User: A proline in a short helix, just past a loop, stands out on the surface of this target, an ABM domain-containing protein from a Deltaproteobacteria bacterium. I have a nanobody to pair with it, numbered sequentially along its chain.

Target: MSVKVAILAMVIGAVPAAPRSGGTTARIARVWNGQVSSARADEYERYLYDNGIKALRRTRGNLGAQMFRRAAGERAYFVVISYWPSEESIRAWAGENLTKTRMLPRDPEFLIDPETEVKHYVIAADER

Starting nanobody: EVQLVESGGGLVQAGGSLRLSCVASGIILGDNLAAWYRQPPGNERDWVATIDGSITVYADSVKGRFTVSRDNAKNTLYLQMNSLEPEDTATYYCWDAYNNIWGQGTLVTVSS

Modelled complex:
């Protein structure tokens, strides 16, 4: 059965690039901004991850979520970018008014001057 | 015209109670997230309580003493304030997060 061993060795080098997972490509980024006091930034980061990021990832149609944090003096600034195949798919998260923020129950406790409208962007390029 | 109008403020003795009302017109409050804030004289506006559907959350300084509620038939948000202390003296504002609308405020003065 020596022929089988030679054939097996030839297959190793021809693995095609994996297709995109799920077959669904993100077309829309929903970009949320918020700010909190620096003193509460670590607590808020944990809260936003557990209640915002995790909830986004469980939402039907969501293709990803990122949380960014920047310190600036007495304030900490957060950006959450969520990824979606279409603007319509965001209804599962944002409800009827797509550009309104979805406030988490404790957001008023933490957020300073919370924004109530959220911008959506067409993803013009994605080289990650 | 869209507005929120707070009422029910006034002068009250320490240990007393007040109920604040926030009546919405031109919009429907519904089950959307709404909150009470307060601004003590000469100070920044502080968060007091939130109602979001059936979920309520309170600042530590008012927990156990204040209760937020709403009556959708009257399109009204309430803040029941019990066991009032002089440090509760402030102008109280309601906020509708969905429409980003603030009321004009109602003054609460707690005398000792």
């Amino acid at each position: 059965m020596s022929v089988k061993v030679a054939i097996l060795a030839m297959v190793i080098g021809a693995v095609p690039a994996a297709p995109r997972s799920g077959g669904t490509t993100a077309r829309i980024a929903r970009v949320w901004n918020g700010q909190v006091s620096s003193a509460r930034a670590d607590e808020y980061e944990r809260y936003l991850y557990d209640n915002g990021i995790k909830a986004l990832r469980r939402t039907r149609g969501n293709l990803g979520a990122q949380m960014f944090r920047r310190a600036a003096g007495e304030r900490a600034y957060f950006v959450v970018i969520s990824y979606w195949p279409s603007e319509e798919s965001i209804r599962a998260w944002a409800g009827e008014n797509l550009t309104k923020t979805r406030m988490l129950p404790r957001d008023p406790e933490f957020l300073i001057d919370p924004e109530t409208e959220v911008k959506h962007y067409v993803i013009a390029a994605d080289e990650r | 015209e869209v507005q929120l109008v707070e009422s029910g403020g006034g002068l009250v003795q320490a240990g007393g109670s007040l109920r604040l009302s926030c009546v919405a017109s031109g919009i429907i409050l519904g089950d959307n997230l709404a909150a009470w804030y307060r601004q003590p004289p000469g100070n920044e506006r502080d968060w007091v309580a939130t109602i979001d559907g059936s979920i309520t959350v309170y600042a530590d300084s008012v927990k156990g003493r204040f209760t937020v509620s709403r009556d959708n038939a009257k399109n009204t948000l309430y803040l029941q304030m019990n066991s009032l202390e002089p440090e509760d003296t402030a102008t109280y504002y309601c906020w509708d997060a969905y429409n980003n609308i603030w009321g004009q405020g109602t003054l609460v003065t707690v005398s000792s």

How are its mutations judged?

Advisor: Every structure and every effect on binding here is computed, not measured. Each candidate is compared with the current lead, initially the starting nanobody, which the model cannot place reliably on the target.

User: What does Leu33→Lys + Ile55→Leu do, in CDR1 and CDR2?

Advisor: The pair is predicted to diminish binding. It adds a positive charge and reshapes a hydrophobic side chain, but with no dependable pose, contacts cannot explain the result.

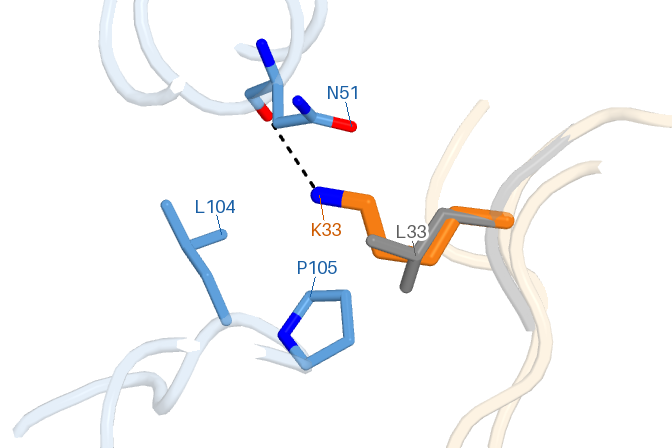
Leu33→Lys near target Asn51, Leu104 and Pro105, with the old binder laid onto the new pose, the old side chain gray, the new one orange and target residues blue. The close-ups each come from a single predicted structure, whose polar contacts are dashed; only those that persist from model to model count as bonds in the text.

User: And Tyr98→Phe, in CDR3?

Advisor: This candidate is less likely to bind, by the model. The ring loses its hydroxyl, and the placement stays uncertain.

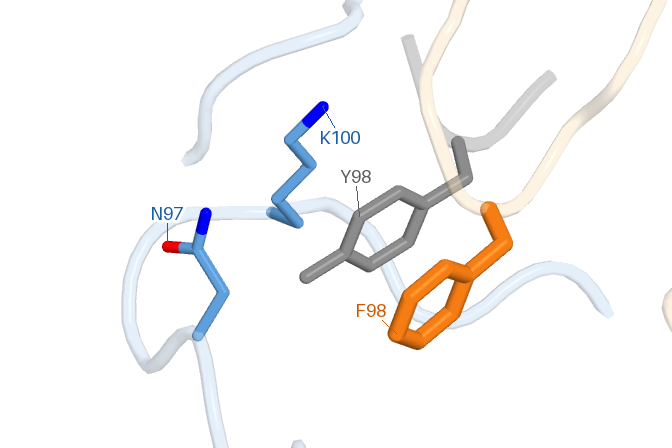
Tyr98→Phe beside target Asn97 and Lys100.

User: Thr56→Ile, in CDR2?

Advisor: It is predicted to diminish binding. A polar side chain turns hydrophobic, with no trustworthy contacts to show why that matters.

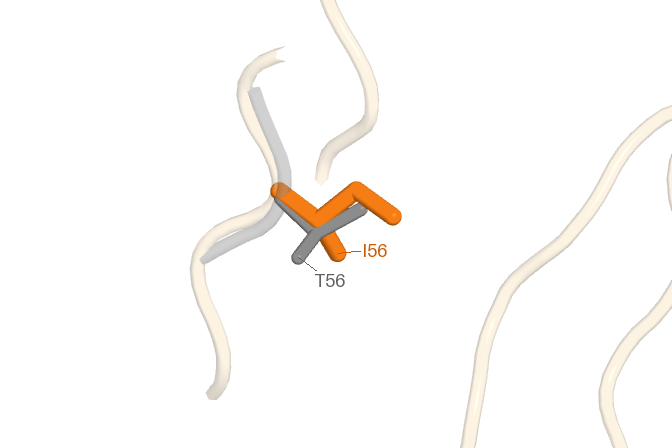
Thr56→Ile, with the old binder laid onto the new pose and no target residue close enough to draw.

User: What about Tyr98→Arg?

Advisor: By the model, the nanobody is less likely to bind. Trading the ring for a flexible, charged chain leaves the pose unresolved.

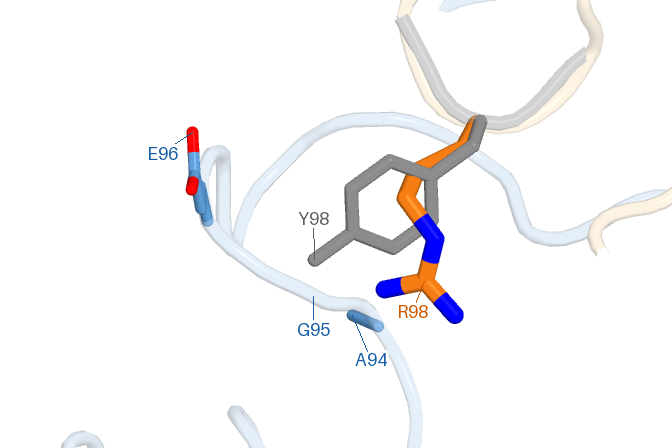
Tyr98→Arg near target Ala94, Gly95 and Glu96, with the old binder laid onto the new pose.

User: Leu33→Phe + Thr50→Val, in CDR1 and CDR2?

Advisor: Together they are predicted to diminish binding. One adds bulk and the other removes a hydroxyl, but their effects cannot be separated, and no clear interface emerges.

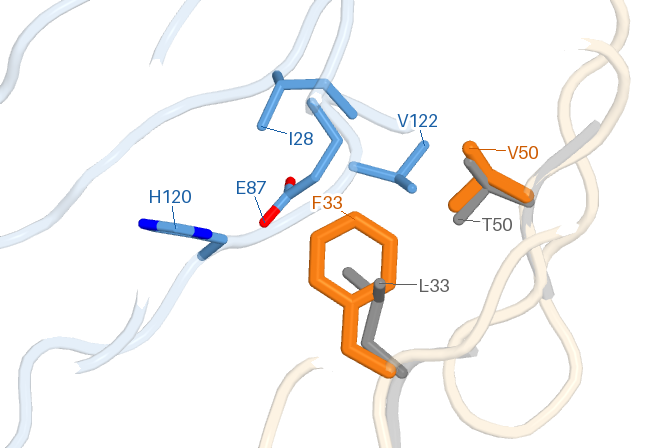
Leu33→Phe + Thr50→Val with target Ile28, Glu87, His120 and Val122, the old binder laid onto the new pose.

User: How about Leu33→His with Ala97→Ile, in CDR3?

Advisor: That combination is less likely to bind, by the model. Neither the polar ring nor the larger branched side chain finds a reliable partner.

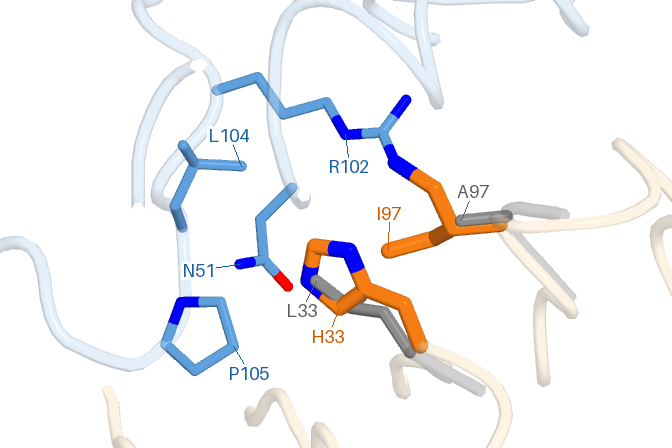
Leu33→His + Ala97→Ile near target Asn51, Arg102, Leu104 and Pro105, with the old binder laid onto the new pose.

User: Val57→Ile, in CDR2?

Advisor: This small extension is predicted to diminish binding. The pose is still too doubtful to suggest a cause, so the starting nanobody remains the current lead.

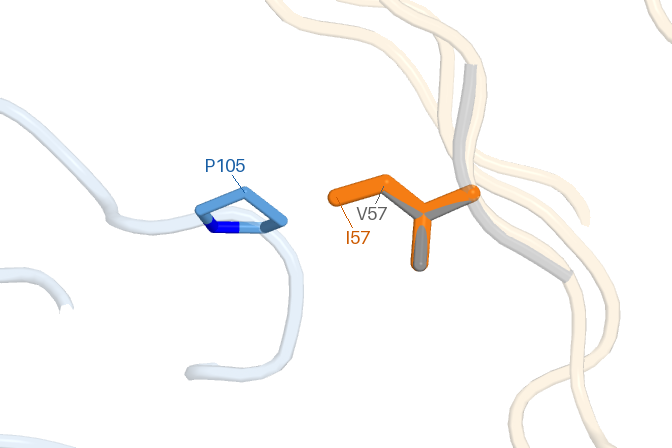
Val57→Ile near target Pro105, with the old binder laid onto the new pose.

User: What happens with Asn100→Gly, in CDR3?

Advisor: It is predicted to boost binding, and this candidate becomes the current lead. A credible pose appears, with the binder's Gly100 just grazing target Thr116. So light a contact explains little, but glycine's small size and backbone freedom may let CDR3 settle against the target.

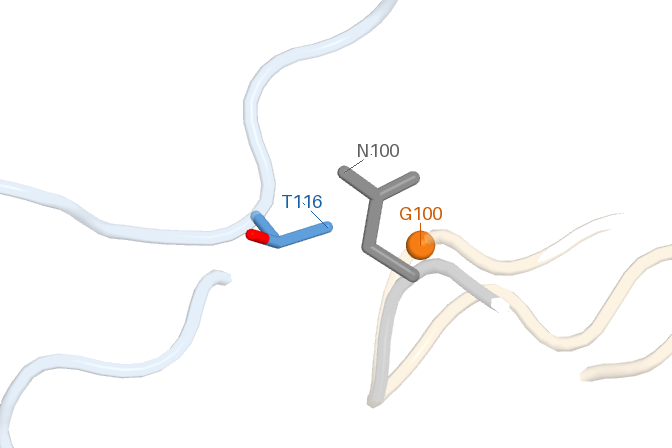
Asn100→Gly beside target Thr116.

User: And next door, Asn99→Gln?

Advisor: Predicted binding is essentially unchanged, so Asn99 stays. Asparagine brushes target Lys100 and Thr116, while the longer amide brushes only Thr116, suggesting that the touch on the lysine contributes little.

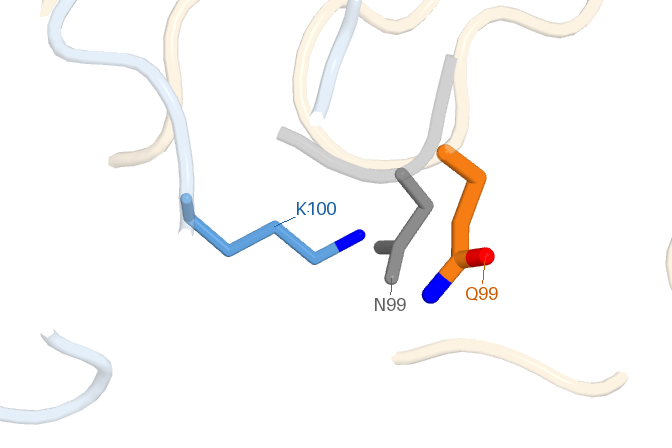
Asn99→Gln beside target Lys100.

User: Asn99→Asp + Gly100→Asn?

Advisor: The pair is predicted to diminish binding and is not kept. Asp99 gains a salt bridge to target Lys100, but the restored Asn100 has no lasting contact, and the binder's Leu33 comes away from target Pro108. Losing the glycine is a plausible cause, though this candidate does not isolate it.

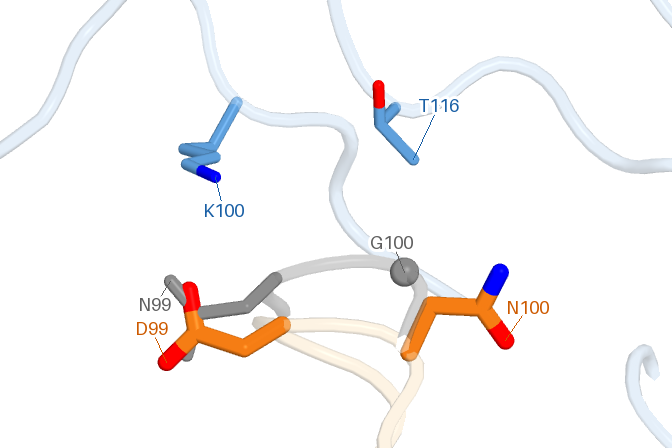
Asn99→Asp + Gly100→Asn with target Lys100 and Thr116.

User: What does Leu33→Ile + Ala97→Tyr do?

Advisor: It makes the nanobody far less likely to bind, by the model. In the current lead, Leu33 rests against target Met103 and Pro108, and Ala97 lightly touches Met103 and Thr116. With both changed, the pose becomes unreliable. Tyrosine may be too large, or isoleucine's branching may spoil the fit.

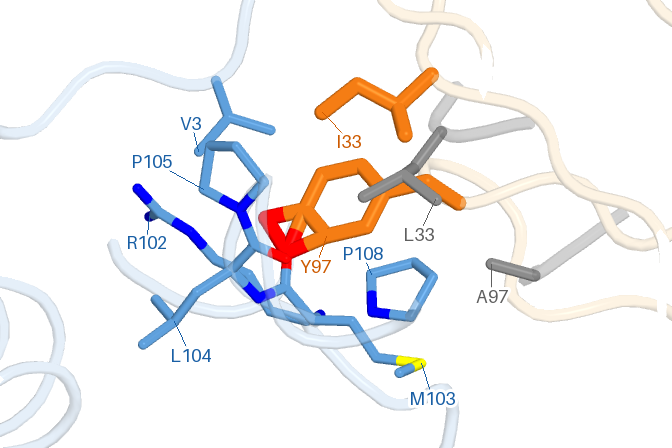
Leu33→Ile + Ala97→Tyr with target Arg102, Met103, Leu104, Pro105 and Pro108.

User: Trp95→Lys, at the base of CDR3?

Advisor: This is predicted to diminish binding sharply. Tryptophan lies against target Met103, Pro108 and Pro114, whereas lysine yields no dependable pose. A broad ring suits that nonpolar patch, and a thin, charged chain probably cannot cover it.

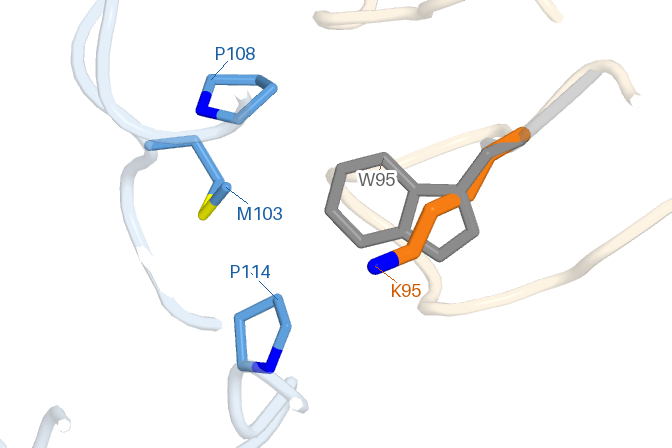
Trp95→Lys with target Met103, Pro108 and Pro114, the variant laid onto the earlier design's pose.

User: What about Asn99→Glu?

Advisor: The model finds this candidate more likely to bind, and it becomes the current lead. Like asparagine, glutamate only skims target Lys100 and Thr116. Since similarly sized glutamine makes no difference, negative charge near the lysine may help, even without a salt bridge. Aspartate shares that charge, but appears only alongside the loss of Gly100.

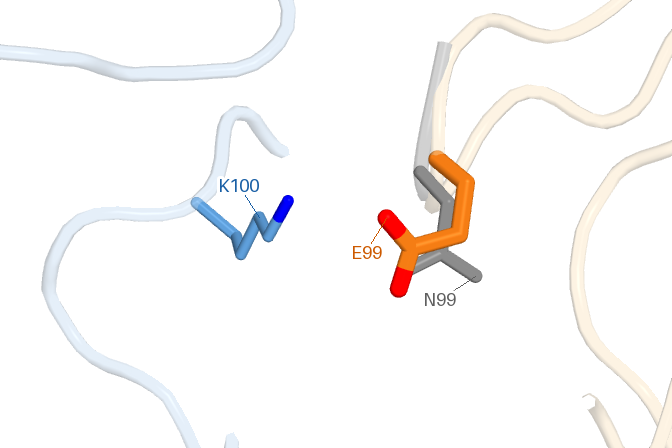
Asn99→Glu beside target Lys100.

User: How does Tyr98→Phe fare in this background?

Advisor: It leaves predicted binding about level, so Tyr98 stays. Both residues lie against target Lys100 and make a backbone hydrogen bond to it, and phenylalanine also meets target Asn97. The hydroxyl seems dispensable here, although removing it from the starting nanobody is unfavorable.

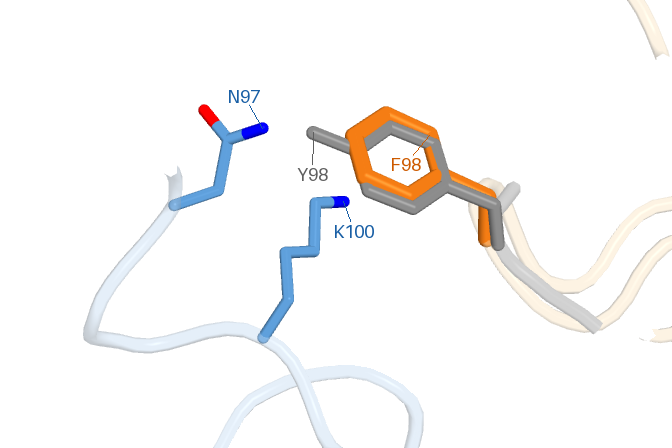
Tyr98→Phe with target Asn97 and Lys100.

User: Ala35→Phe, in CDR1?

Advisor: A large drop in binding is predicted. Alanine sits against target Pro108, and with phenylalanine the model can no longer place the nanobody reliably. There is probably no room for a ring.

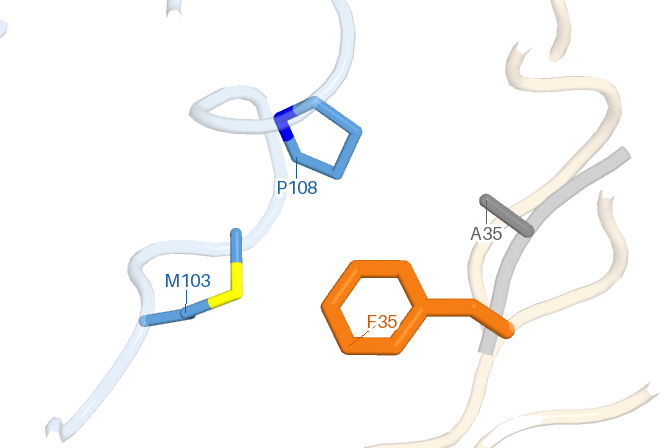
Ala35→Phe near target Met103 and Pro108.

User: And Asp52→Val, in CDR2, with Tyr98→Phe?

Advisor: This pairing is predicted to boost binding, and both mutations enter the current lead. Val52 contacts target Pro105, as aspartate does, while Phe98 keeps the Lys100 interactions and adds target Asn97. Because Phe98 alone changes little, valine is the likelier source of the gain, perhaps because a nonpolar side chain suits a proline ring better than a carboxylate does.

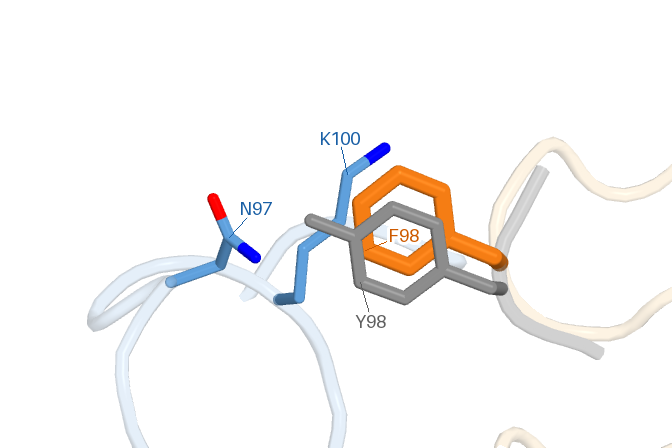
Tyr98→Phe next to target Asn97 and Lys100.

User: Leu33→Phe + Thr50→Ser?

Advisor: By the model, this candidate is much less likely to bind, and it is dropped. Phe33 keeps leucine's contacts with target Met103 and Pro108 and adds Leu104 and Pro105. Ser50 retains threonine's hydrogen bond to the Pro105 backbone but loses its packing there.

Elsewhere, the binder's Val57 gains contact with Pro105, but Val52 leaves that proline, Ala35 leaves Pro108, and Tyr37 loses its hydrogen bond to the Pro108 backbone. The bigger ring, the missing methyl group or both may shift the whole fit.

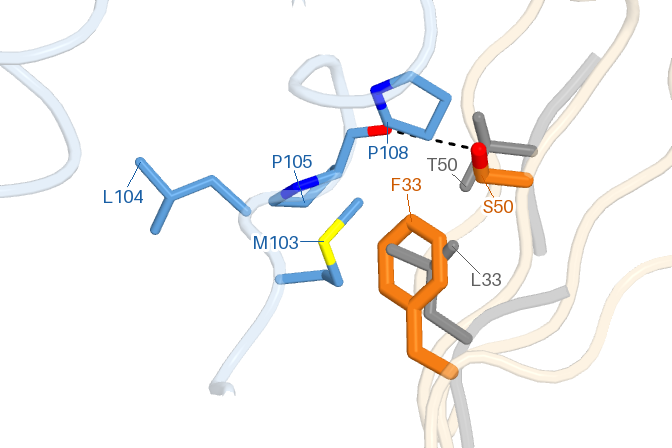
Leu33→Phe + Thr50→Ser with target Met103, Leu104, Pro105 and Pro108.

User: Which design is best overall?

Advisor: The one carrying Asp52→Val + Tyr98→Phe + Asn99→Glu + Asn100→Gly. By the model it is far more likely to bind than the starting nanobody, though confidence in its interface is only moderate.

Final nanobody: EVQLVESGGGLVQAGGSLRLSCVASGIILGDNLAAWYRQPPGNERDWVATIVGSITVYADSVKGRFTVSRDNAKNTLYLQMNSLEPEDTATYYCWDAFEGIWGQGTLVTVSS

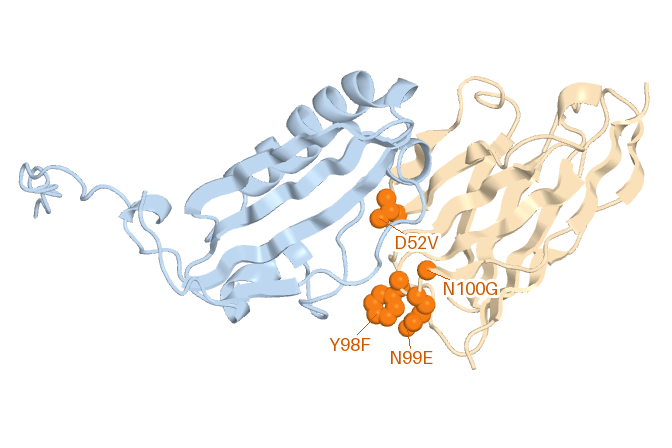
The whole final complex, with the target pale blue, the binder pale orange and side chains that differ from the start as orange spheres.

User: So what does this target want from a binder?

Advisor: The predictions favor close, largely nonpolar packing around its prolines and Met103. Target Pro108 is met by the binder's Leu33, a small Ala35, and framework Tyr37 and Trp47. Tyr37 also hydrogen-bonds to that proline's backbone, and Trp47 reaches target Glu109. The broad ring of Trp95 covers target Met103 and Pro114, with Leu33 sharing Met103.

At target Pro105, the model favors hydrophobic Val52 and Ile55, plus Thr50, which both packs and hydrogen-bonds to the backbone. Nearby, Val57 rests on target Arg106. In CDR3, the preference is for an aromatic ring at 98 against target Asn97 and Lys100, glutamate at 99 and glycine at 100.

The predictions argue against bulk at binder position 35 and lysine at 95. Every candidate replacing Leu33, Thr50 or Ala97 also fares worse, though always with another mutation present. An added salt bridge or a wider-reaching ring is not favored when it comes with lost packing around Pro108.